Mutations in a nanobody directed at an AsnC/Lrp ligand binding domain

The nanobody covers a surface made up of a helix, the loop that follows it and the adjoining strand. This surface belongs to the target, a transcription regulator AsnC/Lrp ligand binding domain-containing protein from unclassified Theionarchaea. All structures and effects described here come from computational prediction, and none is measured.

Target sequence: MIKVFVILRTDCPDIYECADKATHVPGVIRSVPLYGEGDIMIEMLVKDLRQLKVRNRLLRVNPLVKNTQTFICMDEVKE

Starting nanobody sequence: QVQLVESGGGSVQAGGSLRLSCAASGNTKYIKTMGWFRQAPGKEREGVAALNKGDGSTYYADSVKGRFTVSLDNAKNTVYLQMNSLKPEDTALYYCAALNGYTGYYPLLPSAYHYWGQGTQVTVSA

A model of the two together, with the target as the first chain:
């Protein structure tokens, strides 16, 4: 499994509602509103980059998500 | 900064009950998920129960389902763990944990939680 962080840029009037909705995307570990307006940090697990592409598209299904920026961890997931 | 303080641990006979409390203080308005974890000597910390403050969803480890209940008192910023039908295998140091956000598919994963208490000991005699 590959761990990724995705920063969502959003227009969500209630940032917590959007953060909660993002947890419905498969593989999401946690969804955390960031200090400041409109940003959410998503931590998730994917098996490969193809799955990452699909999951990022699912994050954008919410029309209030305007942009995503993805950071891939250099190591595989450790527990 | 958030501080979590567990209480209610102790010693009981097998089949007994205990109620753990975790009082949250500090900047708690952003805490949306709280959980209970435990660690026996020589073992890894494991998730026991978790509660999402938004929709009230609860999650339990298979080993405690039907015996343990997590609940919340919003007025006191306190989460509880009611432990019934206790077994010697439940003996551990119990930790409260919190997250300033929501968990997804792994609500009992320790690495998903940011804030941790110091723990309260639960000992169950045969």
């Amino acid at each position: 499994m590959i761990k990724v962080f995705v920063i969502l840029r959003t227009d969500c009037p209630d940032i917590y509602e959007c953060a909660d909705k993002a947890t419905h995307v498969p593989g999401v570990i946690r969804s955390v509103p960031l200090y400041g307006e409109g940003d959410i940090m998503i931590e998730m697990l994917v098996k490969d980059l193809r799955q990452l592409k699909v999951r990022n598209r699912l994050l954008r299904v919410n029309p209030l998500v305007k942009n995503t920026q993805t950071f891939i961890c250099m190591d595989e997931v450790k527990e | 900064q958030v501080q979590l303080v567990e209480s209610g641990g102790g010693s009981v006979q097998a089949g007994g009950s205990l109620r753990l409390s975790c009082a949250a203080s500090g900047n708690t308005k952003y805490i949306k998920t709280m959980g209970w974890f435990r660690q026996a000597p020589g073992k890894e910390r494991e998730g026991v129960a978790a509660l999402n403050k938004g929709d009230g969803s609860t999650y339990y480890a298979d080993s405690v389902k039907g015996r343990f209940t997590v609940s919340l008192d919003n007025a006191k910023n306190t989460v509880y763990l009611q432990m019934n039908s206790l077994k010697p295998e439940d003996t551990a140091l119990y930790y409260c944990a919190a997250l300033n956000g929501y968990t997804g598919y792994y609500p009992l994963l320790p690495s998903a939680y940011h804030y941790w208490g110091q723990g309260t000991q639960v000992t169950v005699s045969a």

Residues are numbered sequentially along each chain, not by an antibody scheme. At the start, the nanobody's CDR1 touches target Tyr16 through Tyr30 and Lys32, while CDR3 reaches across the helix, loop and strand. Each mutant is made from the running best and compared with it.

Alanine in place of Tyr102, in CDR3, is predicted to be tolerated, and the starting design remains the running best. The tyrosine lies against target Tyr16, Ala19 and Asp20. Alanine reaches only Asp20 but keeps the backbone hydrogen bond to target Ser31, and nanobody Leu99 gains contact with target Val32. The ring therefore seems dispensable here.

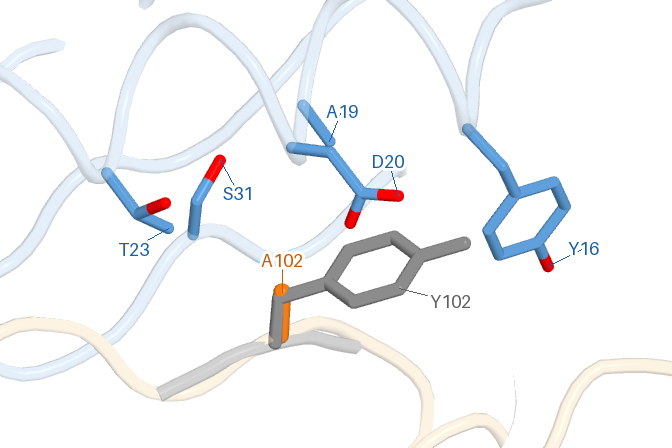
Alanine in place of Tyr102 near target Tyr16, Ala19, Asp20 and Ser31, with the old side chain gray, the new one orange and target residues blue. The close-ups each come from a single predicted structure, whose polar contacts are dashed; the text goes by what most predictions agree on, which may be fewer bonds.

With tyrosine in place of Gly54, in CDR2, predicted affinity is higher, and this mutant becomes the running best. Glycine makes no lasting contact, whereas the ring rests on Tyr16, Glu17 and Asp20 of the target helix. Nanobody Asn52 also gains a hydrogen bond to Asp20, although nanobody Tyr30 loses its packing against Tyr16. The benefit probably comes from bringing CDR2 into contact with the helix.

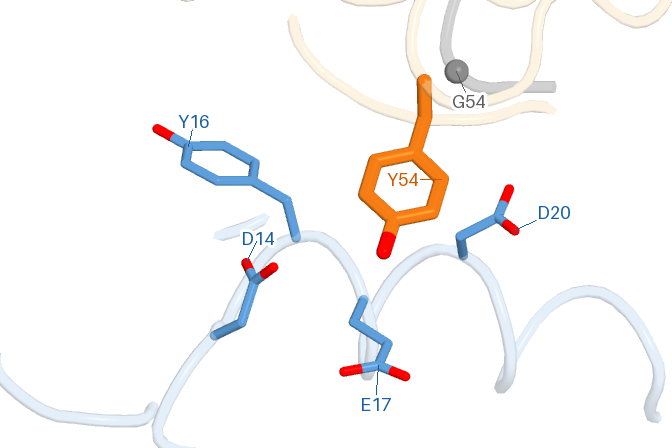
Tyrosine in place of Gly54, with target Tyr16, Glu17 and Asp20.

Aspartate in place of Ser111, in CDR3, is predicted to be very damaging and is dropped. The serine only grazes target Arg30, and the mutant cannot be placed reliably on the target. An acid near an arginine might seem favorable, and the contacts do not explain the loss.

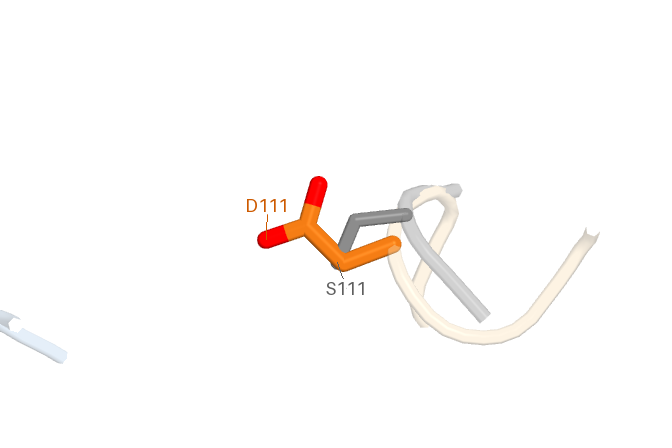
Aspartate in place of Ser111, with no target residue near enough to be drawn.

Valine in place of Tyr105, in CDR3, makes the nanobody much less likely to bind, by the model, and is not kept. The tyrosine touches target His24 and Pro26 and hydrogen bonds to the His24 backbone, while its own backbone pairs with target Val28. With valine, no dependable complex emerges. A branched, nonpolar side chain offers no hydrogen bond, which may matter beside the loop's backbone.

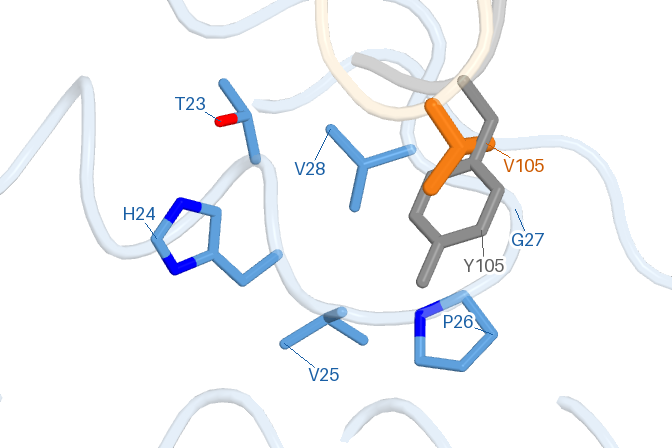
Valine in place of Tyr105, with target residues Thr23 to Val28.

The mutant with arginine in place of Tyr102 is expected to be a far weaker binder and is discarded. Its position on the target is uncertain, whereas the tyrosine sits against the helix and pairs by its backbone with target Ser31. Since alanine is tolerated, losing the ring is an unlikely cause. More plausibly, a long, charged side chain fits poorly between helix and strand, despite target Asp20 nearby.

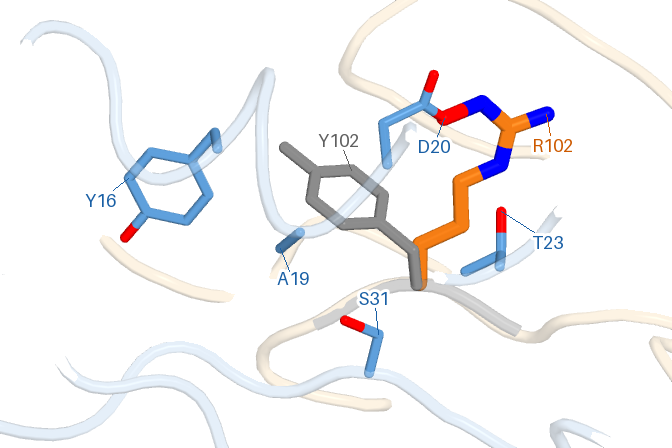
Arginine in place of Tyr102, with target Tyr16, Ala19, Asp20 and Ser31.

Tyrosine in place of Leu109, in CDR3, is expected to hurt considerably, so leucine stays. The leucine only brushes target Ile29, and the model finds no convincing arrangement for the mutant. So light a contact explains little, though the larger ring might disturb the shape of CDR3.

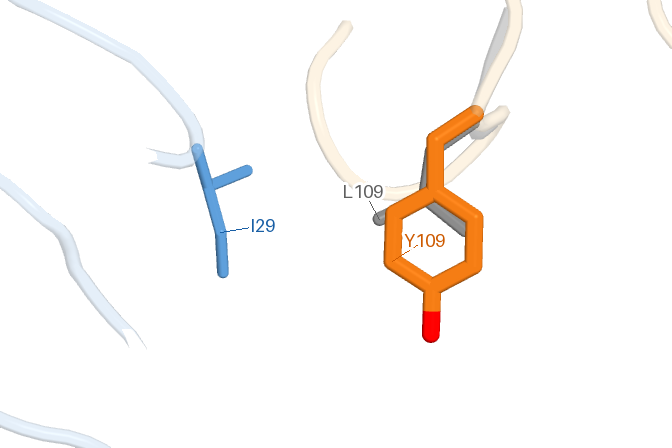
Tyrosine in place of Leu109, with target Ile29.

With aspartate in place of Ala112, also in CDR3, predicted affinity is much lower, and the running best is unchanged. Alanine sits at the fringe of target Ile29 and Arg30, and the mutant has no well-defined binding mode. The cost of placing a charge beside the hydrophobic isoleucine may outweigh any attraction to the arginine.

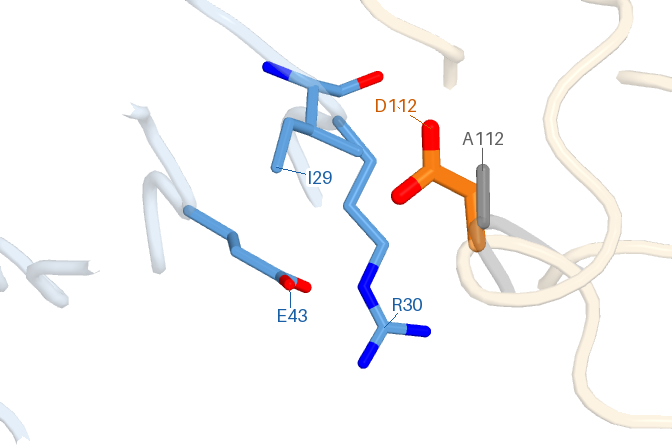
Aspartate in place of Ala112, laid onto the earlier design's pose, with target Ile29, Arg30 and Glu43.

Proline in place of Tyr54 is predicted to be severely damaging, and tyrosine is retained. The ring's contacts with target Tyr16, Glu17 and Asp20 give way to a complex that the model cannot settle. Proline removes the aromatic surface and also restricts the backbone, which may distort CDR2.

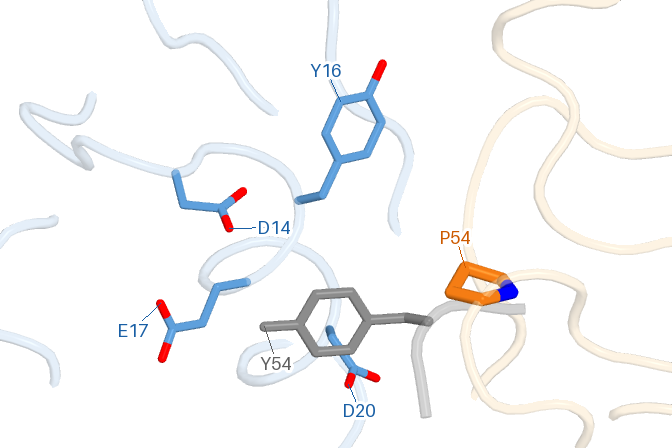
Proline in place of Tyr54, with target Tyr16, Glu17 and Asp20.

Leucine in place of Thr103, in CDR3, gives what is expected to be a weaker binder and is set aside. Both side chains make only glancing contact with target Thr23, Ile29 and Arg30. The added hydrophobic bulk brings no new packing, but the contacts do not account for the decline.

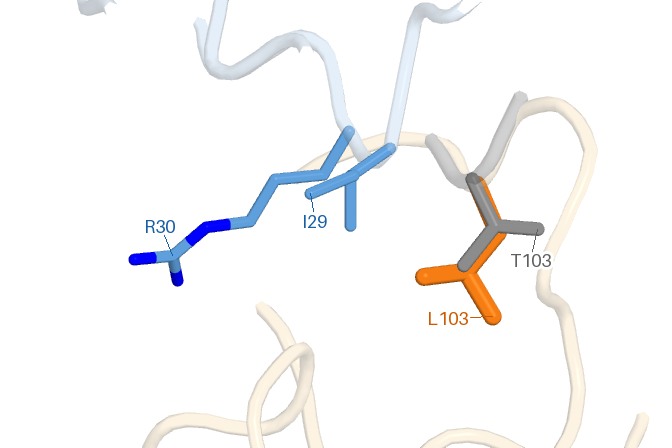
Leucine in place of Thr103, with target Ile29 and Arg30.

The mutant with isoleucine in place of Leu99, in CDR3, is far less likely to bind, by the model, and is not carried forward. Leucine rests against target Arg30, while the isoleucine mutant yields no trustworthy complex. The two residues are isomers, so shape probably matters, with a branch next to the backbone perhaps upsetting the base of CDR3.

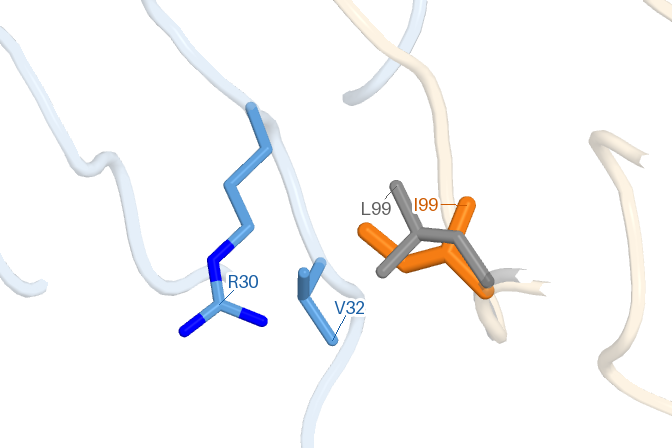
Isoleucine in place of Leu99, with target Arg30 and Val32.

Phenylalanine in place of Tyr54 leaves predicted affinity about the same, and the running best keeps its tyrosine. The new ring still lies on target Glu17 and Asp20, though no longer on Tyr16. This suggests that the aromatic ring supplies the benefit and the hydroxyl adds little.

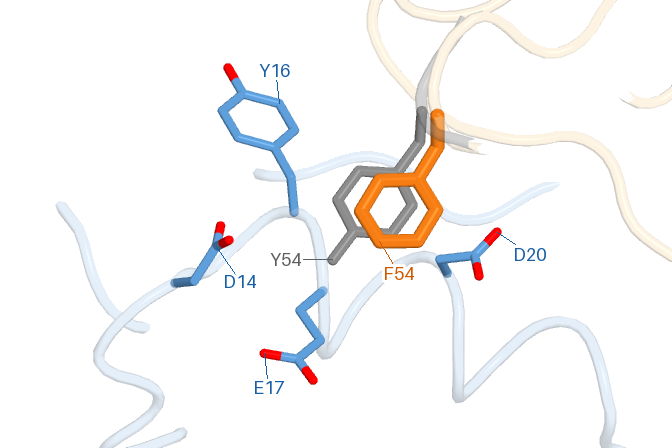
Phenylalanine in place of Tyr54, with target Tyr16, Glu17 and Asp20.

Phenylalanine in place of Asn27, in CDR1, is expected neither to help nor to hurt and is not adopted. Asparagine just reaches target Tyr35, and phenylalanine makes no persistent contact, consistent with a position at the edge of the interface.

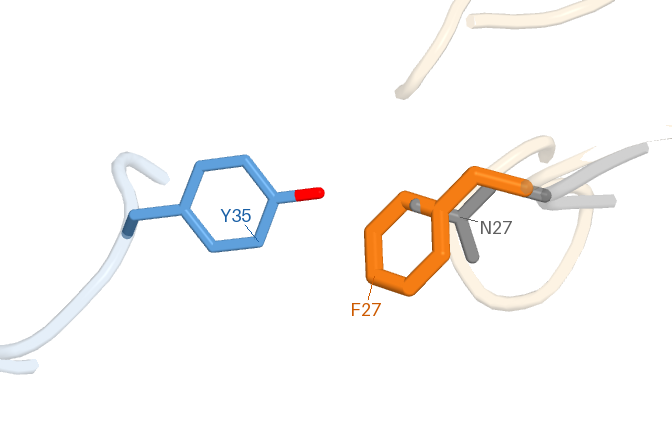
Phenylalanine in place of Asn27, with target Tyr35.

With serine in place of Gly104, in CDR3, predicted affinity is lower, so glycine stays. The glycine backbone hydrogen bonds to that of target Ile29. Serine instead touches and hydrogen bonds to target Thr23. Nanobody Thr103 now bonds to the Ile29 backbone, and nanobody Tyr106 gains contact with target Gly27 and Val28, but nanobody Tyr105 loses its backbone bond to Val28. Even a small side chain appears to shift CDR3, and the new contacts seem not to repay the lost pairing.

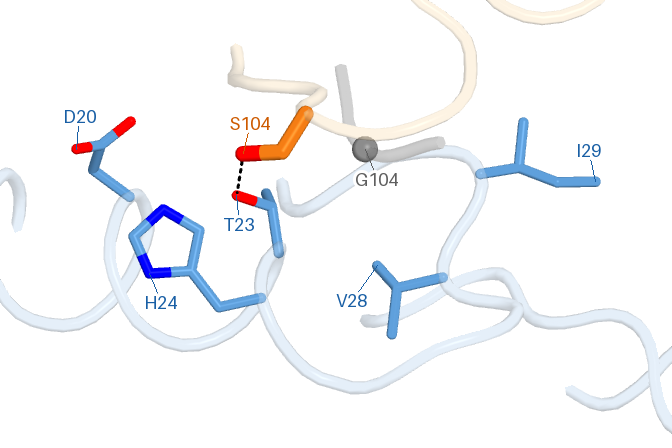
Serine in place of Gly104, with target Thr23, Val28 and Ile29.

Aspartate in place of Tyr105 is predicted to be advantageous, and this mutant becomes the running best. The ring's interactions with target His24 and Pro26 are exchanged for a hydrogen bond to the backbone of target Gly27, while the backbone pairing with Val28 persists. Nanobody Tyr106 gains contact with Gly27, and nanobody Tyr30 loses its packing against target Tyr35. A short hydrogen bond acceptor seems to suit this loop better than a large ring.

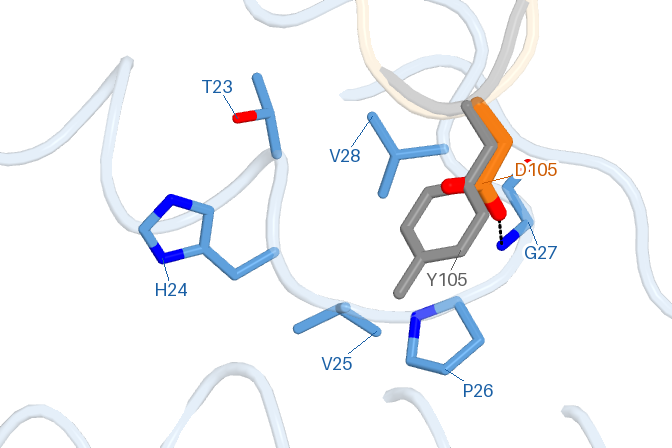
Aspartate in place of Tyr105, with target His24, Pro26, Gly27 and Val28.

Leucine in place of Asp105 is expected to hurt greatly, and aspartate is kept. The hydrogen bonds to target Gly27 and Val28 disappear, leucine merely skims Pro26 and Val28, and nanobody Tyr106 loses contact with Gly27. Taken with the valine mutant, this suggests that the position needs a side chain able to bond to the loop's backbone, as tyrosine and aspartate both do.

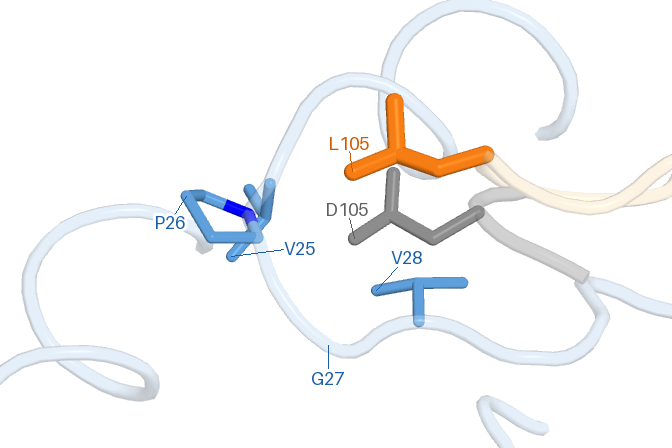
Leucine in place of Asp105, with target Pro26, Gly27 and Val28.

The mutant with glycine in place of Tyr30, in CDR1, is expected to be a stronger binder and becomes the running best. By this stage the tyrosine has only marginal contact with target Tyr16 and Tyr35, and glycine has no steady contact at all. The contacts do not explain the gain, though removing a poorly seated ring might let CDR1 relax.

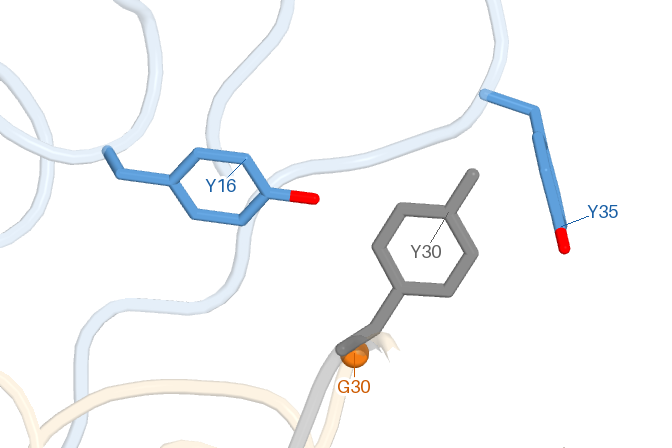
Glycine in place of Tyr30, with target Tyr16 and Tyr35.

The best design overall carries Gly30, Tyr54 and Asp105. Its predicted affinity is much higher than that of the starting nanobody, and its modelled interface is moderately confident.

Final nanobody sequence: QVQLVESGGGSVQAGGSLRLSCAASGNTKGIKTMGWFRQAPGKEREGVAALNKYDGSTYYADSVKGRFTVSLDNAKNTVYLQMNSLKPEDTALYYCAALNGYTGDYPLLPSAYHYWGQGTQVTVSA

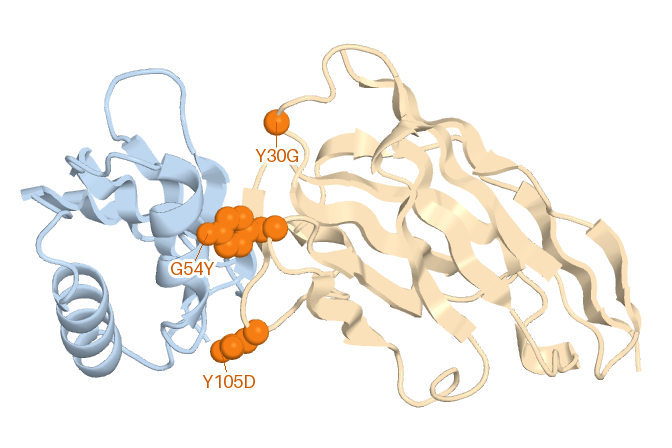
The whole final complex, with the target pale blue, the nanobody pale orange and side chains that differ from the start as orange spheres.

For this target, the predictions favor a CDR3 whose backbone pairs with the strand and loop: nanobody Tyr102 with target Ser31, Gly104 with Ile29, and Asp105 with Val28. Position 102 accepts tyrosine or alanine, position 104 favors glycine over serine, and position 105 does best with a short acceptor for the target Gly27 backbone. On either side, nanobody Leu99 rests on target Arg30, and nanobody Tyr106 on target Gly27, Ile29 and Leu45. At the helix, the predictions favor an aromatic ring at nanobody position 54 over target Asp20, with nanobody Lys32 against target Tyr16 and glycine rather than tyrosine at position 30. Nanobody Asp55 lies near the like-charged target Asp20, a possible repulsion that remains untested.

The predictions disfavor valine or leucine at nanobody position 105, arginine at 102, proline at 54 and isoleucine at 99. They also argue against treating lightly contacting CDR3 positions as free to change, since leucine at 103, tyrosine at 109 and aspartate at 111 or 112 all lower predicted affinity.